The target is an antibiotic biosynthesis monooxygenase from Rhodospirillaceae.

Target sequence: MFVAMNRFKVLADQAPAFEAIWRGREGRLGRQPGFLSFHLLRGPAAEGHVLYVSHACWRTEADFEAWAHSEAFAAAHRNGGQTRALLSEGPQFEGFTVVLTEGEDGSA

Starting nanobody binder, numbered sequentially: EVQLQASGGGLVQAGGSLRLSCAASRSISHILRSGWYRQAPGKQRELVASITFSGSTYYPDSVKGRFAISRDNAENTVYLQMNSLKPEDTAVYYCNTYVTIDNEFWGQGTQVTVSS

Structure prediction before any mutation:
């Protein structure tokens, strides 16, 4: 399993606008091969910003890379720059291979 | 603000080679995907190569084995090596870059003309 994350430092007075952009976008990741889940996470407020993390789980890194090369990826980014103006600093992308999983009933 | 400058186009005979360059106006520290598109007159723009942050590459069947995309992060430049060129490859070639979520940048086109 592969987890793709972006960390965002959102200007504190722009947090509602930031969330509205994400709620308004068409969620097409559920149609992508190997996509498992997406969450937009709101963290603590600090020094004029609120931390957000986009958290996407994929069955494999290869499935994530196939999406990253796809037209679906390009379509999702075609209105670029709207989110950038709401940030105090640029987002930071990080990709992770899952090495341990534990479910609600202890299953992995 | 990031500007992309595509260069290296020109006139070449069929079977020849060209190398296109796409230089960023400043350092881009977190590139998610870079790519090359082409558009011939009266046709839709099509992707011909892409490279992700991990170095994974993609090519459509029409150019696979003939085109190669690469990235030099120290020079903030993405390259497209085009070999075994055909008249059907004649088009304006554009580069683009996705730096983060919803940040897309496009370069100006560079003309590639392949004569028979």
């Amino acid at each position: 399993m592969f987890v793709a994350m972006n960390r965002f430092k959102v200007l504190a007075d722009q947090a509602p606008a930031f969330e509205a952009i994400w709620r308004g976008r068409e969620g097409r990741l559920g149609r992508q091969p190997g996509f498992l889940s997406f969450h937009l996470l709101r963290g603590p407020a600090a020094e004029g910003h609120v931390l957000y993390v986009s958290h996407a789980c994929w069955r494999t890194e290869a499935d994530f890379e196939a999406w990253a090369h796809s037209e679906a990826f390009a379509a999702a980014h075609r209105n670029g720059g709207q989110t950038r103006a709401l940030l105090s600093e640029g987002p930071q992308f990080e990709g992770f291979t899952v090495v341990l999983t534990e479910g609600e009933d202890g299953s992995a | 603000e990031v500007q992309l400058q595509a260069s290296g186009g020109g006139l070449v005979q069929a079977g020849g080679s060209l190398r296109l360059s796409c230089a960023a106006s400043r350092s881009i520290s977190h590139i998610l995907r870079s790519g090359w598109y082409r558009q011939a007159p009266g046709k839709q723009r099509e992707l011909v190569a892409s490279i992700t942050f991990s170095g994974s590459t993609y090519y459509p069947d029409s150019v696979k084995g003939r085109f190669a995309i690469s990235r030099d992060n120290a020079e903030n430049t993405v390259y497209l090596q085009m070999n075994s060129l055909k008249p059907e490859d004649t088009a304006v070639y554009y580069c683009n870059t996705y730096v983060t979520i919803d940040n897309e940048f496009w370069g100006q086109g560079t003309q590639v003309t392949v004569s028979s």

Every structure and binding outcome here is a computational prediction, not a measurement.

## Mutant 1

Problem: Does F53H, in the binder's CDR2, leave predicted binding unchanged?

Solution: Yes, it is modelled as about equal, so the starting design remains the current lead. Phenylalanine lies against target F64 and F93; the smaller, more polar histidine keeps only F93. A new salt bridge from binder D102 to target R25 may compensate.

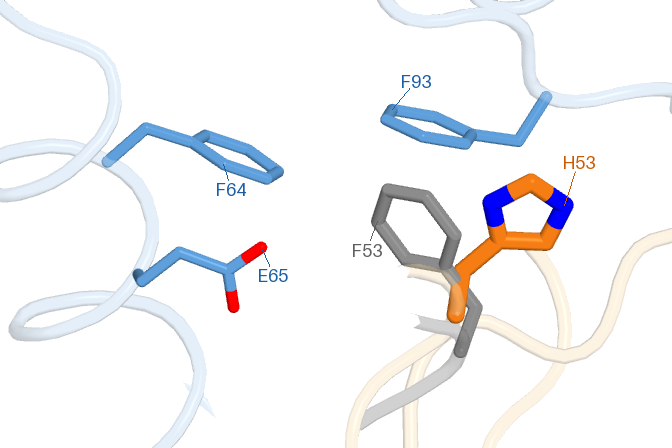
F53H near target F64, E65 and F93, with the old side chain gray, the new one orange and target residues blue. Here and below, any dashes link polar atoms that lie close in one sampled model; the text counts only contacts that most of the models share.

## Mutant 2

Problem: Is predicted binding preserved with N103Y in CDR3?

Solution: Yes, it is computed as essentially preserved, and the lead stands. Asparagine only grazes the target, whereas tyrosine reaches target R84, L87, G90 and P91. Binder R33 loses backbone hydrogen bonds to target H69 and S70, perhaps cancelling that gain.

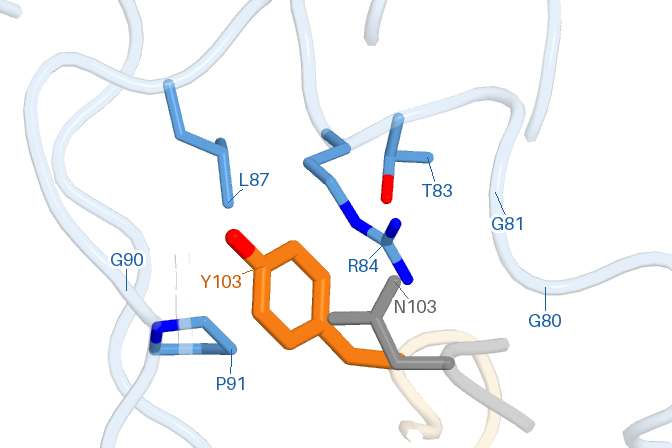
N103Y near target T83, R84, L87, G90 and P91.

## Mutant 3

Problem: True or false: I31F/N103D, in CDR1 and CDR3, strengthens predicted binding.

Solution: False; modelled binding hardly moves, and neither change is kept. Position 31 makes no lasting contact either way. Aspartate settles against target P91, but binder R33 loses the same two hydrogen bonds.

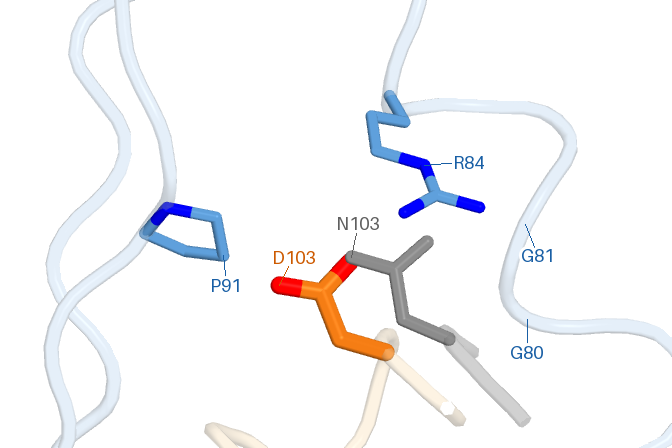
N103D near target G80, G81, R84 and P91.

## Mutant 4

Problem: Suppose someone swaps in S50Q/Y98W, in CDR2 and CDR3. Is that a predicted upgrade?

Solution: No, a large predicted downgrade. In the lead, binder S50 hydrogen-bonds to target H69, and binder Y98 rests on the target helix at F73, A74 and H77. Both replacements are bulkier and might crowd the interface, but the mutant cannot be placed reliably.

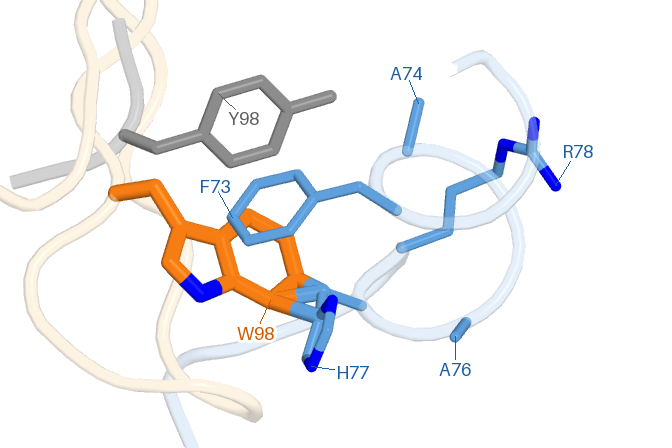
Y98W near target F73, A74, H77 and R78.

## Mutant 5

Problem: Does T52L/V99P, in CDR2 and CDR3, disrupt the modelled association?

Solution: No, association is predicted to improve, and this becomes the current lead. Leucine gives up threonine's hydrogen bond to target E65 but spreads across target E65, A68 and H69, suggesting that nonpolar packing suits this patch. Position 99 has no stable contact, though proline may stiffen CDR3. Either change could be responsible.

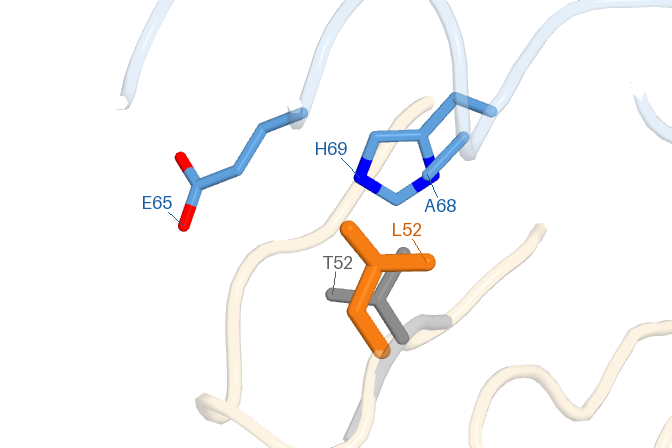
T52L near target E65, A68 and H69.

## Mutant 6

Problem: Does L52Y/Y98Q leave predicted binding unchanged?

Solution: No, computed binding goes down. Tyrosine at 52 hydrogen-bonds to target H69 but leaves E65, while glutamine at 98 abandons the ring's packing on target F73, A74 and H77. The binder shifts, and its R33 loses hydrogen bonds to target A68 and H69.

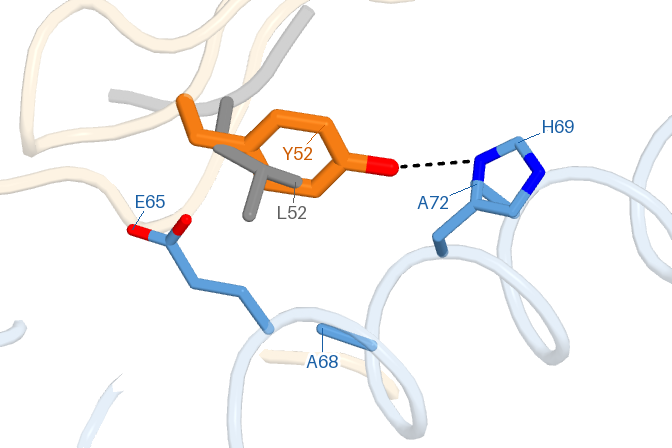
L52Y near target E65, A68, H69 and A72.

## Mutant 7

Problem: Is predicted binding preserved with T100A in CDR3?

Solution: Preserved and improved in the model, making this the current lead. Both residues touch target P91, but now binder I101 does too, and binder Y98 reaches target R78. The smaller side chain may let the loop settle better, although binder S54 loses its hydrogen bond to target E65.

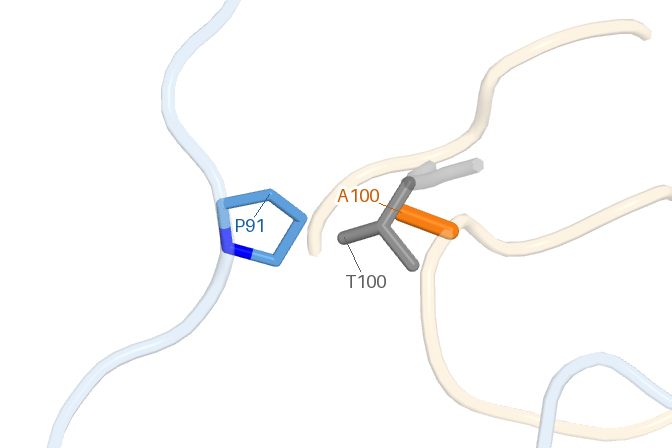
T100A beside target P91.

## Mutant 8

Problem: True or false: R33K/S56V, in CDR1 and CDR2, strengthens predicted binding.

Solution: False; modelled binding gets much weaker, with no dependable placement. In the lead, binder R33 hydrogen-bonds to the backbone of target A68, H69 and S70, and binder S56 bonds to target H69. Lysine lacks arginine's broad array of donors and valine has no hydroxyl, so either could matter.

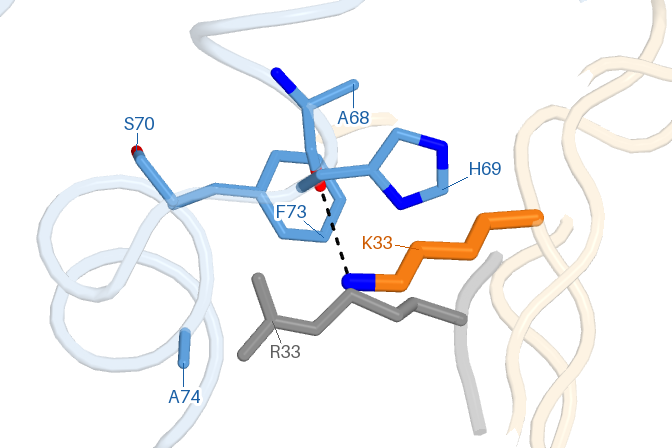
R33K near target A68, H69, S70 and F73.

## Mutant 9

Problem: Suppose someone swaps in L32I/Y58S, in CDR1 and CDR2. Is that a predicted upgrade?

Solution: No, a predicted downgrade. Isoleucine keeps target F73 but trades H77 for F93. Serine still touches target H69, with less surface to offer than tyrosine. The binder shifts, and the contacts do not single out a cause.

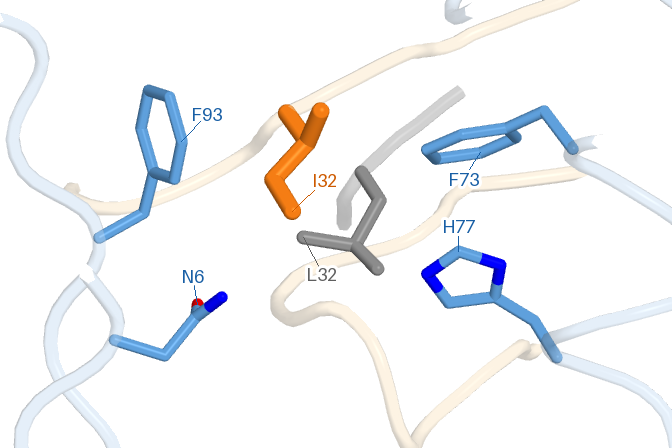
L32I near target N6, F73, H77 and F93.

## Mutant 10

Problem: Does R33Y disrupt the modelled association?

Solution: Yes, the predicted disruption is severe. Tyrosine still lies against target F73, but the backbone hydrogen bonds to target A68, H69 and S70 vanish and the binder shifts. This lone change suggests that arginine's hydrogen bonding anchors the interface.

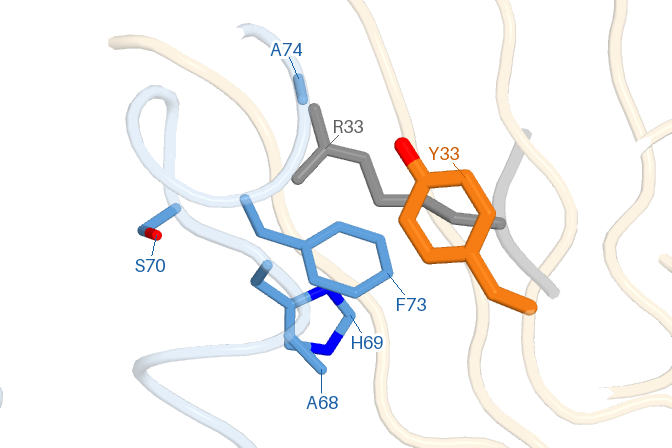
R33Y near target A68, H69, S70 and F73.

## Mutant 11

Problem: Does S56P/Y98V leave predicted binding unchanged?

Solution: No, computed binding falls sharply. Proline has neither a hydroxyl nor a backbone NH, and position 56 loses its hydrogen bonds to target H69. Valine keeps target F73 and H77 but no longer reaches A74 or R78. Both losses may contribute.

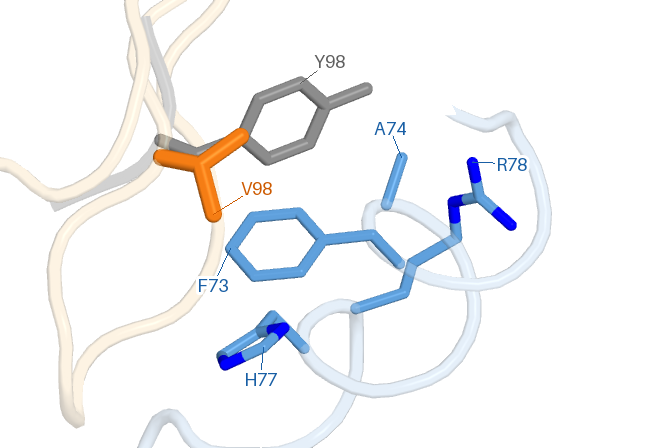
Y98V near target F73, A74, H77 and R78.

## Mutant 12

Problem: Is predicted binding preserved with L32H/S54A, in CDR1 and CDR2?

Solution: No, it is reduced in the model. Histidine exchanges target H77 for F93 and brings polarity into an aromatic patch that may prefer leucine. Alanine loses only serine's faint contact with target E65.

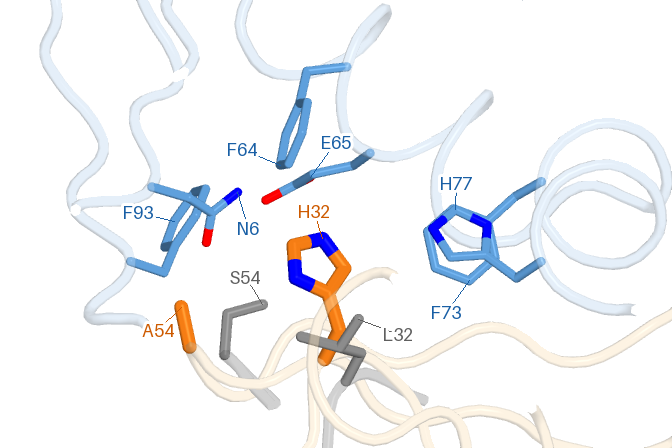
L32H/S54A near target F64, E65, F73, H77 and F93.

## Mutant 13

Problem: True or false: L52V/Y58F, both in CDR2, strengthens predicted binding.

Solution: False; modelled binding is essentially unchanged, and the lead stays. Valine loses target E65 but keeps A68 and H69. Phenylalanine covers target H69 as tyrosine does, so the hydroxyl appears dispensable.

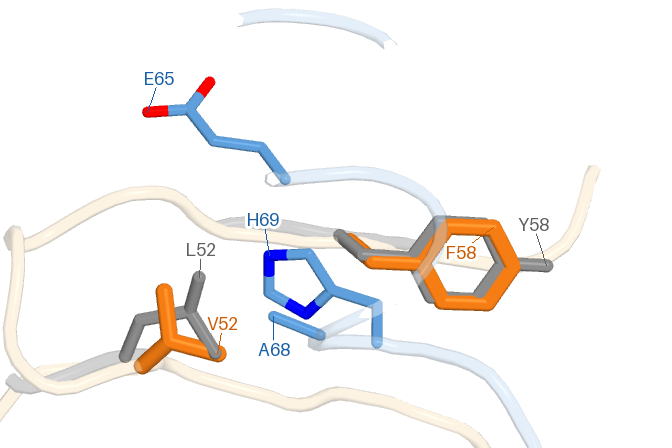
L52V/Y58F near target E65, A68 and H69.

## Mutant 14

Problem: Suppose someone swaps in L52K/A100N. Is that a predicted upgrade?

Solution: No, a steep predicted downgrade, without a trustworthy binding position. A charged side chain replaces the leucine against target E65, A68 and H69, and a larger, polar one replaces the alanine beside target P91. Either may fit poorly, despite lysine's potential attraction to E65.

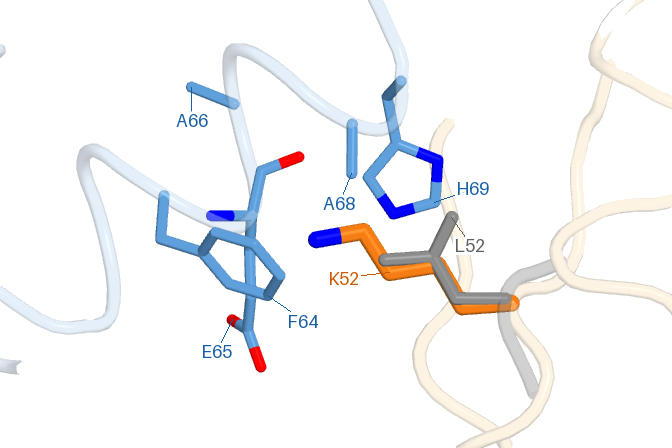
L52K overlaid on the lead's pose, near target E65, A68 and H69.

## Mutant 15

Problem: Does R33D/L52F disrupt the modelled association?

Solution: Yes, predicted association suffers badly, and no convincing arrangement emerges. Aspartate cannot donate arginine's hydrogen bonds to the target backbone, and phenylalanine may be too bulky beside target A68 and H69. Their effects cannot be separated.

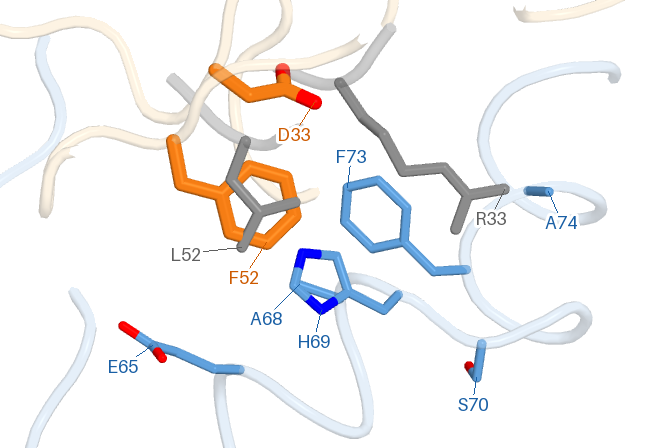
R33D/L52F near target E65, A68, H69, S70 and F73.

## Mutant 16

Problem: Does H30K/N103D, in CDR1 and CDR3, leave predicted binding unchanged?

Solution: No, computed binding goes up, and this becomes the current lead. Histidine only brushes target G90 and P91, and lysine makes no lasting contact. Position 103 leaves target N79 and G81 for P91 and a salt bridge with R84. The binder shifts, bringing its L32 onto target F64 and F93. The salt bridge plausibly helps, but N103D is never tested alone and gives no net gain in mutant 3.

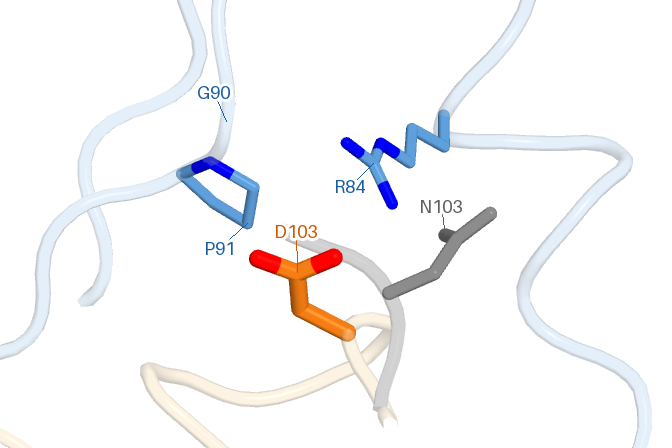
N103D near target R84, G90 and P91, with the old binder overlaid on the new pose.

## What the target wants

The best design carries H30K/T52L/V99P/T100A/N103D. It is predicted to bind far better than the start, with a confidently modelled interface.

Final sequence: EVQLQASGGGLVQAGGSLRLSCAASRSISKILRSGWYRQAPGKQRELVASILFSGSTYYPDSVKGRFAISRDNAENTVYLQMNSLKPEDTAVYYCNTYPAIDDEFWGQGTQVTVSS

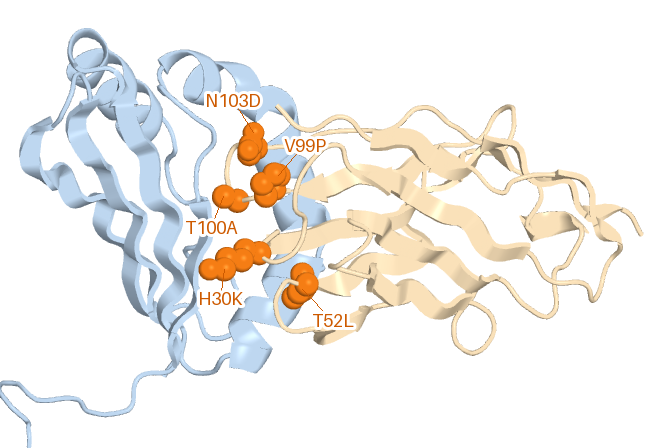
The final complex, target pale blue and binder pale orange, with changed side chains as orange spheres.

The predictions favor arginine at binder position 33, bonding to the backbone of target A68, H69 and S70. Around target H69, they favor serines at binder 50 and 56, a modest aliphatic residue at 52 and an aromatic ring at 58. Binder L32, F53 and Y98 cover the target's aromatic surface of F64, F73, H77 and F93, though 53 tolerates histidine.

In CDR3, alanine is favored over threonine at 100, beside target P91. Binder I101 packs against target F8 and W22, while binder D102 and D103 pair with target R25 and R84.

Above all, the predictions argue against replacing binder R33. They also caution against replacing binder L32, S56 or Y98 and against aromatic or charged residues at 52, although that evidence comes only from paired changes.